Interviewer: The target is an archaeal GTP-dependent dephospho-CoA kinase: MTSFRPSQSDLVRMKTPLGKLITGAPIETMPKLKVHVQKTKPAKVTTVGDVVSRETLTAGIPVNLRIVDQLTLRKQISQLEIKAERIYRVSNPAGVITKEAWDTIKRAVQDNEAVIYVEGEEDLLAIPAILESPDSAIVVYGQPSQGIVVVTASPDMKTEVRKMVNRMTEE

The starting design is a 63-residue minibinder: QNLDIDDDPEVDALAKGFVEFIKKLDKEGKVNYKYLPLEMIWPLFEEQLEENPEKLELYKKVQ

Backbone model:
């Protein structure tokens, strides 16, 4: 098994939030996310995408794993430093989830503070992040033009996401 | 899923109230969301709730 490719219907499904949608700009989304994290105390917090990863950093919301594209590394060198105890680099071409990216996420969710720099596209990597995280963890990603999506990696959510992966084409 | 981030109504009300508090401070020019360490703002919100506990019921009605 080397990679998974979502069907066109899988990609259409991903246009609908996988979890709870918080609409708005950061002045609305970050305080709501902060209260959620503070009161529910998820085992891990993972962010997927450069925008939400930066927004949570700026807001001071603790994040265990950030998954961002490699261009964010170059911006970080010139602007804001993402602190990490572990730094991973992977390749993940657009439209797929590679074995390399999946295995790296499985490793990195074990860390307290890590960043994965993705050469290619990171947006599908929310899927392995949900599946490989502890059951009480959350995965947060941006929903373009709308806000952020907060996914609790519950057993029920993992069952639903596993069904999506089972429908994908293995390459 | 619905638009509420949390199933616990009290937690959801706190989240909505915190947003309203920050928006008020922003409108008054006392904060700027670009420089908003939420850990510094949260104690001010808690103090306001301690002084005005009836506001929690009002926050339950937001949105």
């Amino acid at each position: 098994m080397t990679s998974f490719r979502p069907s066109q219907s899988d990609l259409v499904r991903m246009k609908t939030p996988l979890g709870k949608l918080i609409t708005g700009a950061p002045i609305e989304t970050m305080p709501k996310l902060k209260v959620h994290v503070q009161k529910t105390k998820p085992a891990k917090v993972t962010t997927v995408g450069d925008v939400v990863s930066r927004e949570t950093l700026t807001a001071g919301i603790p994040v265990n794993l950030r998954i961002v594209d490699q261009l964010t590394l170059r911006k970080q060198i010139s602007q804001l430093e993402i602190k990490a105890e572990r730094i991973y680099r992977v390749s993940n071409p657009a439209g797929v989830i590679t074995k390399e990216a999946w295995d790296t996420i499985k490793r990195a969710v074990q860390d307290n503070e890590a960043v994965i720099y993705v050469e290619g596209e990171e947006d599908l990597l929310a899927i392995p992040a949900i599946l490989e995280s502890p059951d009480s963890a959350i995965v947060v990603y941006g929903q373009p033009s709308q806000g952020i999506v907060v996914v609790t990696a519950s057993p029920d959510m993992k069952t639903e996401v596993r069904k999506m992966v089972n429908r994908m084409t293995e390459e | 899923q619905n638009l509420d981030i949390d199933d616990d109504p009290e937690v959801d009300a706190l989240a909505k109230g915190f947003v309203e508090f920050i928006k008020k401070l922003d409108k008054e020019g006392k904060v700027n969301y670009k420089y908003l360490p939420l850990e510094m703002i949260w104690p001010l919100f808690e103090e306001q709730l301690e002084e005005n506990p009836e506001k929690l019921e009002l926050y339950k009605k937001v949105q």

How does it sit?

Designer: Its first helix lies along the target's helical stretch from Ile27 to Lys39. Its opening loop reaches target Lys20, Ile22 and His36, and its second helix meets target Lys34 and Ala59. All structures and outcomes here are computed predictions, unchecked by experiment.

Interviewer: The first mutant has V11A, D26L, K34F and L38G. Val11 touches target Lys39, Asp26 target Ile27, and Lys34 grazes target Thr58. Leu38 nestles against target Met30, Pro31, Lys34 and Ala59. Keep or toss?

Designer: Toss; predicted binding worsens greatly, with no reliable placement. Glycine and alanine strip away hydrophobic surface, a plausible cause.

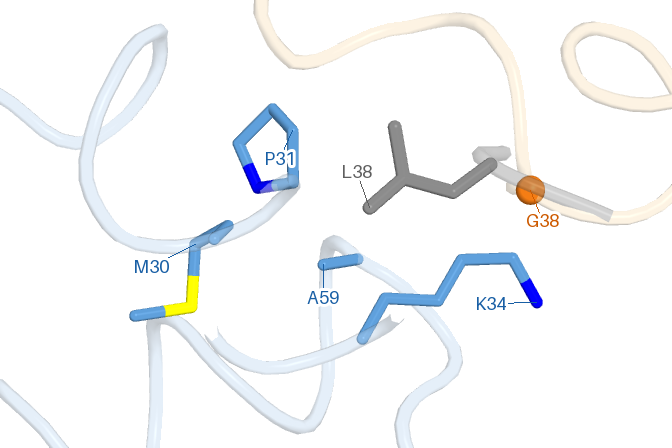
L38G on the baseline pose near target Met30, Pro31, Lys34 and Ala59, with old side chains gray, new ones orange and target residues blue. Dashes in these pictures mark polar contacts in a single prediction; the description keeps to bonds found in a majority of the models.

Interviewer: How does predicted binding shift with Q1Y, V11Y and L36Y? Gln1 has no lasting contact, Val11 meets target Lys39, and Leu36 brushes target Thr58 and Ala59.

Designer: Sharply downward in the prediction, leaving the pose uncertain. Tyrosine may be too bulky at 11, though any of the three could matter.

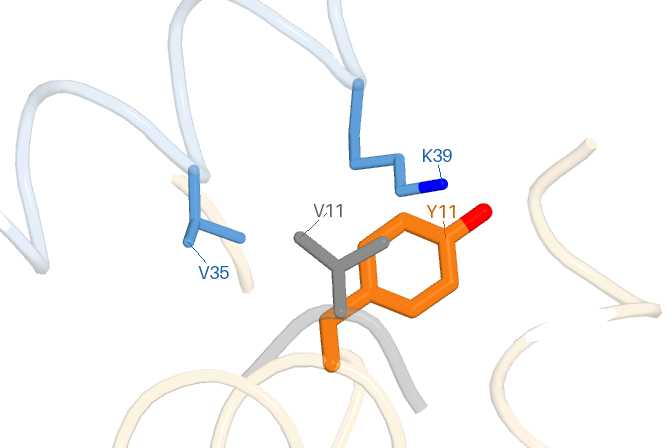
V11Y on the baseline pose near target Val35 and Lys39.

Interviewer: Briefly: D6N, F18Y, E39Q and binding? Asp6 hydrogen-bonds to target His36, Phe18 covers target Pro31, Lys34 and Val35, and Glu39 forms a salt bridge with target Lys34.

Designer: A large predicted improvement, making this the baseline. The pose shifts. Gln39 rests on target Thr58 and Gly60, bonding backbone to backbone with Thr58. Asn6 hydrogen-bonds to target Lys32 and the Leu21 backbone, Tyr18 keeps only Pro31, and binder Asp4 gains a salt bridge to target Lys20. Losing a charge may let position 39 settle against the target, but three edits share this result.

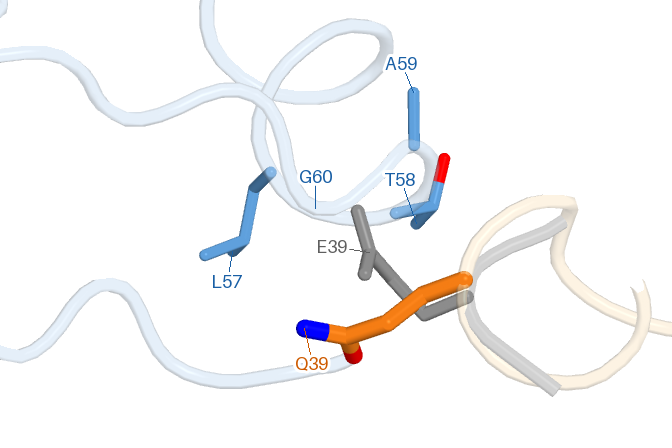
E39Q near target Thr58, Ala59 and Gly60, with the old binder laid onto the new pose.

Interviewer: Do N6D, V11S and V19W make the modelled association less stable? Asn6 has those hydrogen bonds, Val11 now sits against target Lys32, Val35 and His36, and Val19 skims target Ile27 and Pro31.

Designer: Yes, far less stable, the prediction says, with no dependable pose. Serine may be too small and polar for Val11's place, or tryptophan too large at 19.

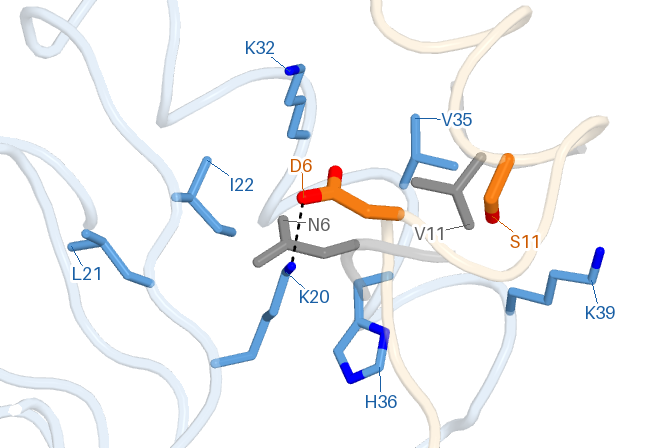
N6D and V11S near target Leu21, Lys32, Val35 and His36.

Interviewer: Would D12P with L38Y be predicted to bind weaker or stronger? Asp12 pairs with target Lys32; Leu38 contacts target Met30, Pro31, Lys34 and Ala59.

Designer: Much weaker, as modelled, and no clear pose emerges. Proline removes a salt bridge and tends to break helices, while tyrosine may crowd Leu38's site.

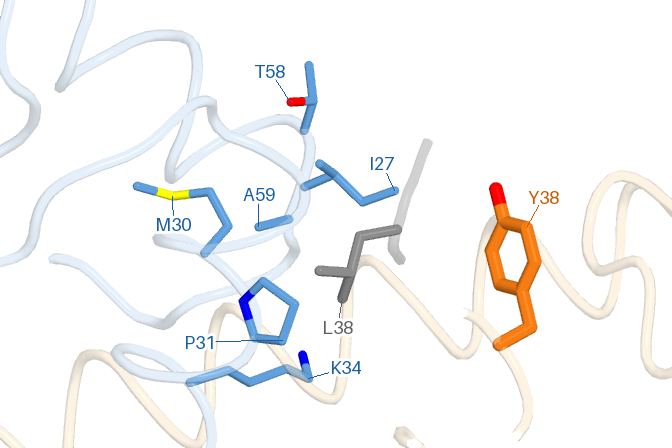
L38Y on the baseline pose near target Met30, Pro31, Lys34 and Ala59.

Interviewer: P9F, V11P, L38P and V62K: keep or toss? Pro9 lacks a regular partner, Val11 and Leu38 sit as before, and Val62 leans on target Lys39.

Designer: Toss; computed binding falls steeply and placement is unreliable. The new prolines could distort both contacting helices, and Lys62 might repel target Lys39.

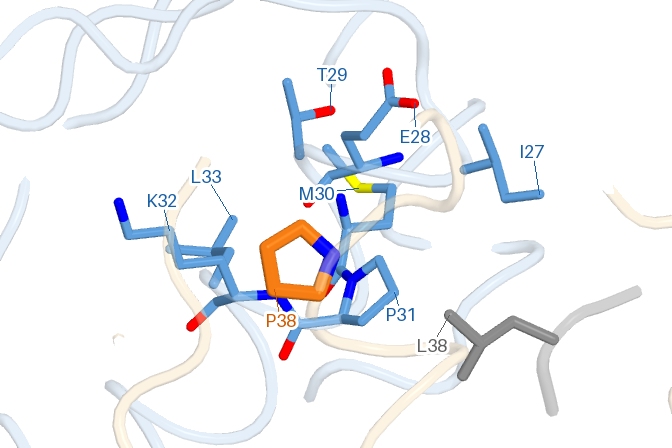
L38P on the baseline pose near target Ile27, Met30 and Pro31.

Interviewer: Which way does computed binding move with L3M and N6F? Leu3 touches target Thr40, and Asn6 bonds to target Leu21 and Lys32.

Designer: Far downward, by prediction, without a settled pose. Phenylalanine's ring cannot make those hydrogen bonds and may not fit, though methionine's part is unknown.

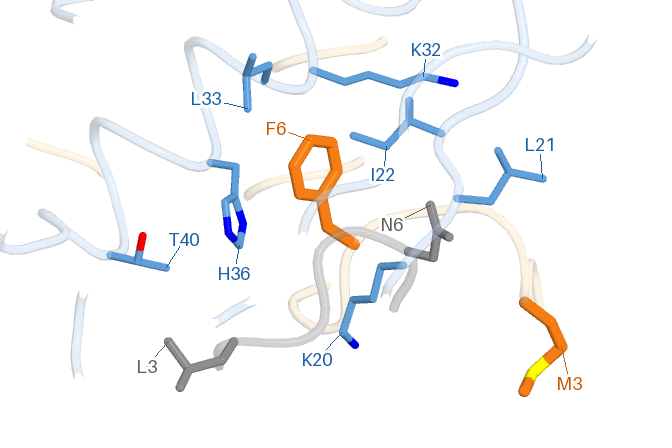
N6F and L3M near target Leu21, Lys32 and Thr40.

Interviewer: What about I5S, A15W and Y33F? Ile5 tucks among target Lys20, Ile22, Lys32, Leu33 and His36. Ala15 faces target Pro31 and Lys32, and Tyr33 touches target Ile27.

Designer: They badly impair predicted binding, and the pose becomes doubtful. Serine probably underfills Ile5's pocket, while tryptophan needs much more room than alanine.

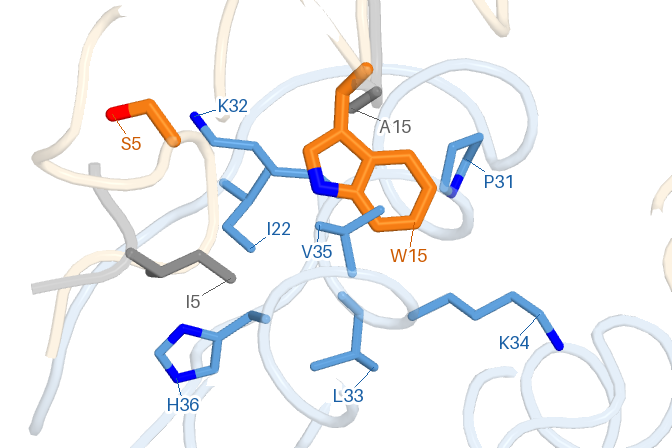
I5S and A15W on the baseline pose near target Ile22, Pro31, Lys32 and His36.

Interviewer: Do I5G, V11L and Q63W destabilize the predicted complex? Ile5 occupies that pocket, Val11 meets target Lys32, Val35 and His36, and Gln63 hydrogen-bonds to target Gln38 and Lys41.

Designer: Yes, severely in the model, which finds no convincing arrangement. Glycine would empty the pocket, though the larger residues at 11 and 63 could contribute.

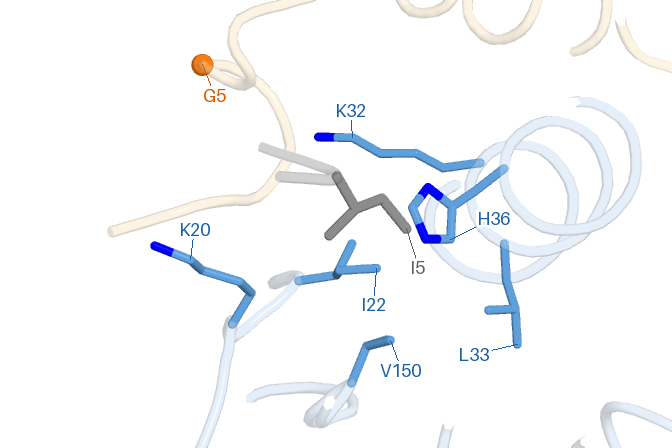
I5G on the baseline pose near target Ile22, Leu33, His36 and Val150.

Interviewer: Is predicted binding weaker or stronger with L3F, I5S, D12L and L14K? Leu3 touches target Thr40, Ile5 its pocket, Asp12 target Lys32, and Leu14 target Val35.

Designer: Far weaker is the expectation, with placement unresolved. Giving up two hydrophobic contacts and a salt bridge together could explain it.

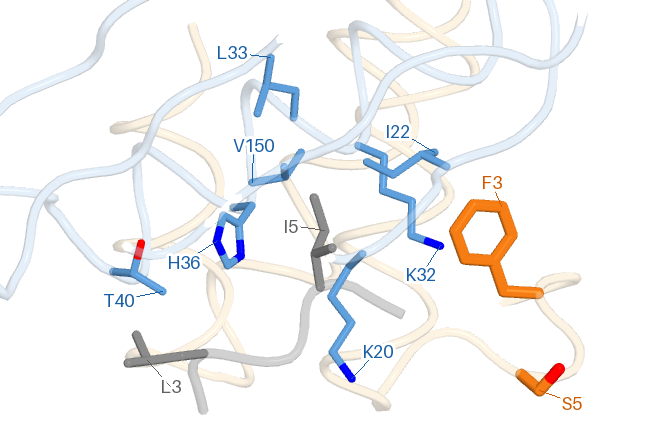
I5S and L3F on the baseline pose near target Ile22, His36 and Thr40.

Interviewer: L3V, I22V and V62L: keep or toss? Leu3 meets target Thr40, Ile22 grazes target Ile27, and Val62 contacts target Lys39.

Designer: Either; predicted binding is about the same, so the baseline stays. Val3 adds target His36, Leu62 adds a backbone hydrogen bond to target Lys41, and Val22 still only grazes. Binder Lys23 gains a salt bridge to target Glu28, while Gln63 loses its bond to target Gln38. These mild swaps seem to trade small gains and losses.

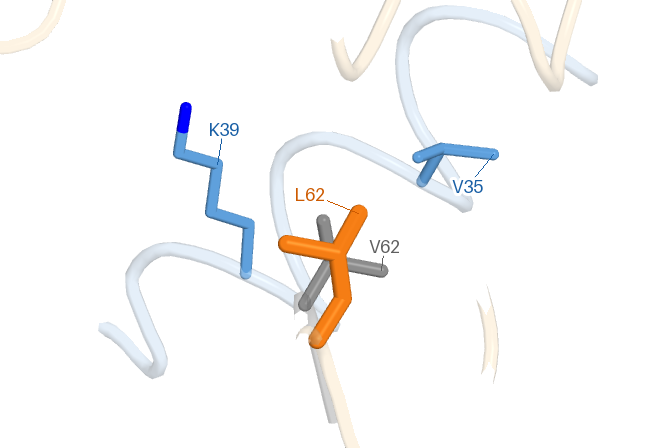
V62L near target Val35 and Lys39.

Interviewer: How does modelled binding shift with N6D and Y18F? Asn6 bonds to target Leu21 and Lys32, and Tyr18 lies on target Pro31.

Designer: Upward in the prediction, and this becomes the baseline. Asp6 gives up those bonds and rests on target Lys20, whose charge may suit it. Phe18 keeps Pro31. Binder Ile5 now also reaches target Val150, Trp42 target Pro31, and Asn2 target Thr40. Both edits restore starting residues, so E39Q alone accounts for the large predicted gain over the start.

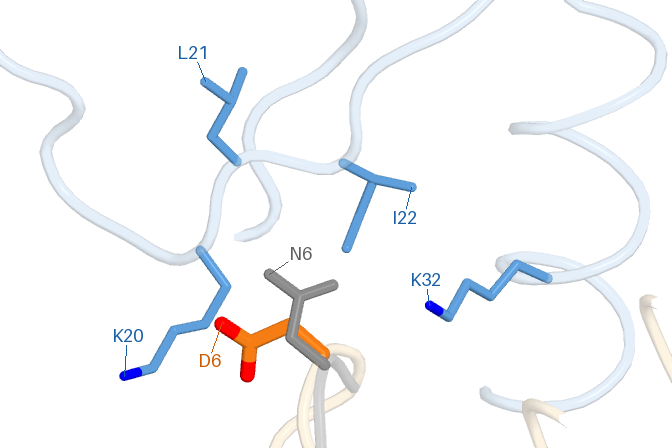
N6D near target Lys20, Leu21 and Lys32.

Interviewer: Briefly: L25K, V31I, L38I and V62I? Leu25 and Val31 have no persistent target contact. Leu38 touches target Met30, Pro31 and Ala59, and Val62 packs and backbone-bonds with target Lys39.

Designer: They improve predicted binding, and all four carry forward. Ile38 exchanges target Met30 for Ile27. Ile62 stays on target Lys39, its backbone now bonding to Lys41. Lys25 and Ile31 remain off the interface. Isoleucine may fit those two contact sites better, but no edit is isolated.

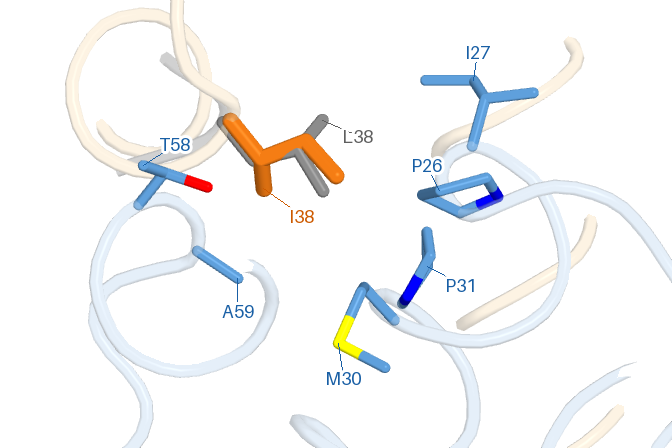
L38I near target Ile27, Met30, Pro31 and Ala59.

Interviewer: Do L3H and F18M loosen the predicted association? Leu3 now only brushes target His36 and Lys39, and Phe18 covers target Pro31.

Designer: Yes, the modelled association is much less stable, with no trustworthy pose. Aromatic rings stack well on proline, and flexible methionine may be a poor substitute. Histidine could also contribute.

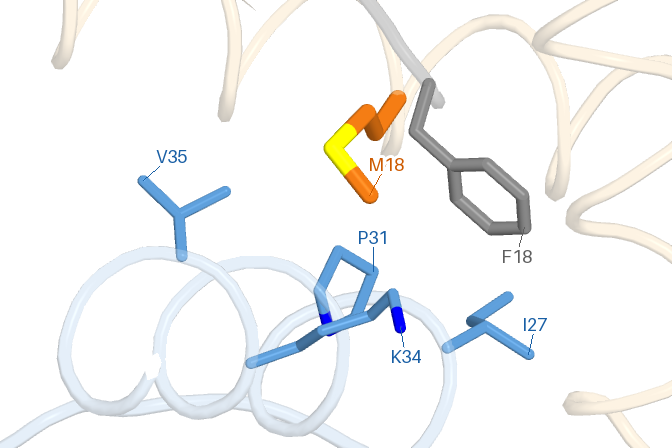
F18M near target Ile27, Pro31, Lys34 and Val35.

Interviewer: Would the mutant with N2K, A15L, W42Y and Y59D be expected to bind weaker or stronger? Asn2 has no stable contact, and Ala15 faces target Pro31 and Lys32. Trp42 spans target Pro31, Lys34 and Val35; Tyr59 skims target Gln38.

Designer: Much weaker, as computed, and the pose is uncertain. Leucine may overfill position 15, while tyrosine offers less surface than tryptophan.

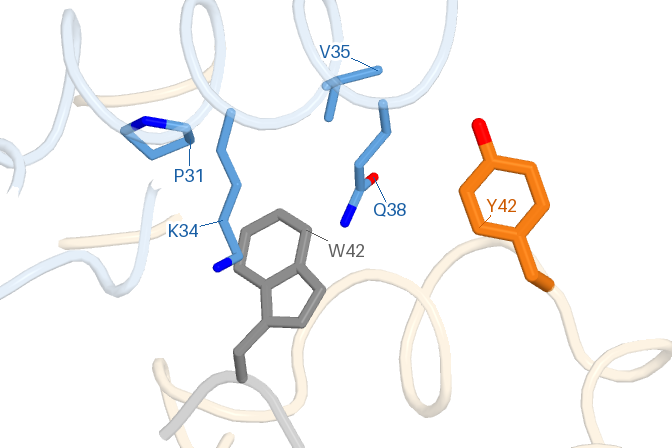
W42Y on the baseline pose near target Pro31, Lys34 and Val35.

Interviewer: A15L, F18L, Q39R and I62T: keep or toss? Ala15 and Phe18 sit as before, Gln39 lies along target Thr58, Ala59 and Gly60, and Ile62 meets target Lys39 and Lys41.

Designer: Toss; predicted binding drops heavily, without a credible placement. Crowding at 15, the lost ring at 18 and a new charge at 39 are all candidates.

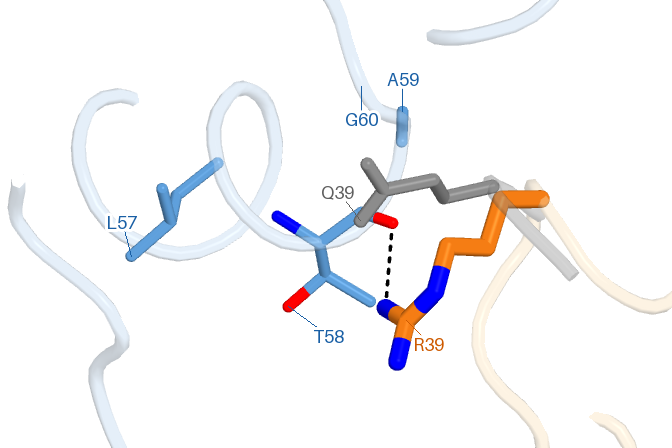
Q39R near target Leu57, Thr58, Ala59 and Gly60.

Interviewer: How does computed binding respond to I5L, V11I and D12E? Ile5 fills its pocket, Val11 contacts target Lys32, Val35 and His36, and Asp12 pairs with target Lys32.

Designer: It shifts far downward in the prediction. Glu12 keeps the salt bridge and Ile11 even adds target Lys39, but Leu5 loses all steady contact. The pocket seems to need isoleucine's shape, unless the longer neighbors push the loop away.

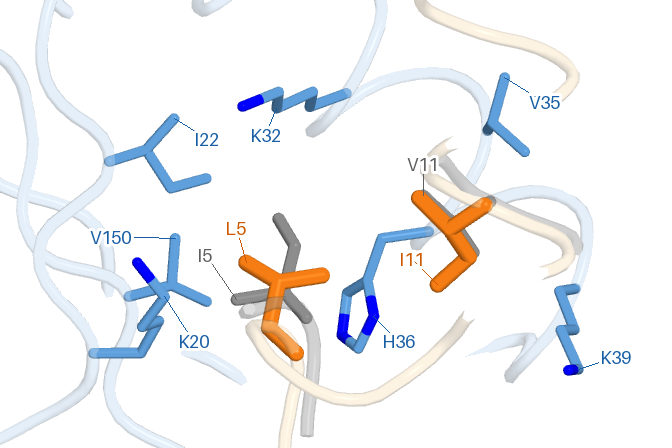
V11I and I5L near target Ile22, Lys32, His36 and Lys39.

Interviewer: And I5L with Q39K? Ile5 is in that pocket, and Gln39 runs along target Thr58 to Gly60.

Designer: They strongly impair predicted binding and leave no reliable pose. Leucine is again suspect, though a positive charge at 39, on this lysine-rich face, may also hurt.

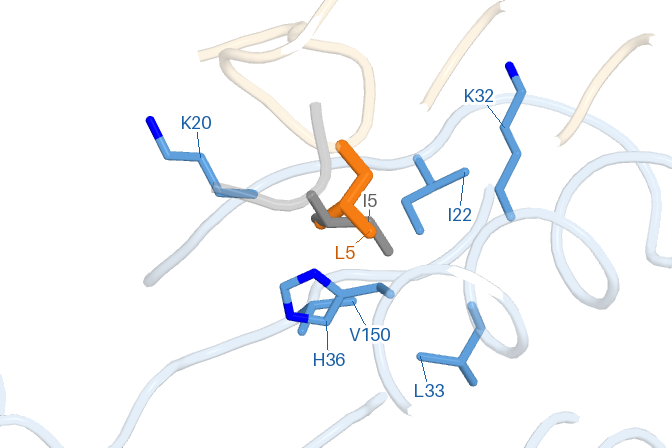
I5L near target Lys20, Ile22, Leu33, His36 and Val150.

Interviewer: Which design comes out best overall?

Designer: The one carrying L25K, V31I, L38I, E39Q and V62I: QNLDIDDDPEVDALAKGFVEFIKKKDKEGKINYKYLPIQMIWPLFEEQLEENPEKLELYKKIQ

Its modelled interface is confident, and its predicted binding is far better than the start's.

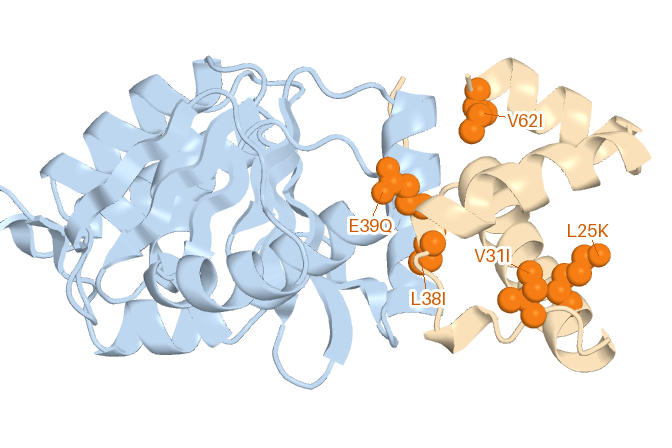
The final complex, with target pale blue, binder pale orange and side chains differing from the start as orange spheres.

Interviewer: What does this target want from a binder?

Designer: The predictions favor closely fitted hydrophobic side chains. Ile5 fills the pocket around target Ile22, Leu33 and Val150. Compact Val11 and Ala15 lie against the target helix, Phe18 and Trp42 cover target Pro31, and Ile38 sits between target Ile27 and Ala59. At the tail, Ile62 and Gln63 hold target Gln38, Lys39 and Lys41.

They also favor acids facing the target's lysines: Asp4 for Lys20, Asp12 for Lys32, and Asp8 and Glu10 for Lys39. Position 39 on the binder is the exception, where neutral glutamine is the one individually supported gain.

They disfavor replacing Ile5 or Val11, enlarging Ala15, losing the ring at 18, charging position 39 and adding prolines to the contacting helices. Those warnings are mostly inferences, since the edits come in groups.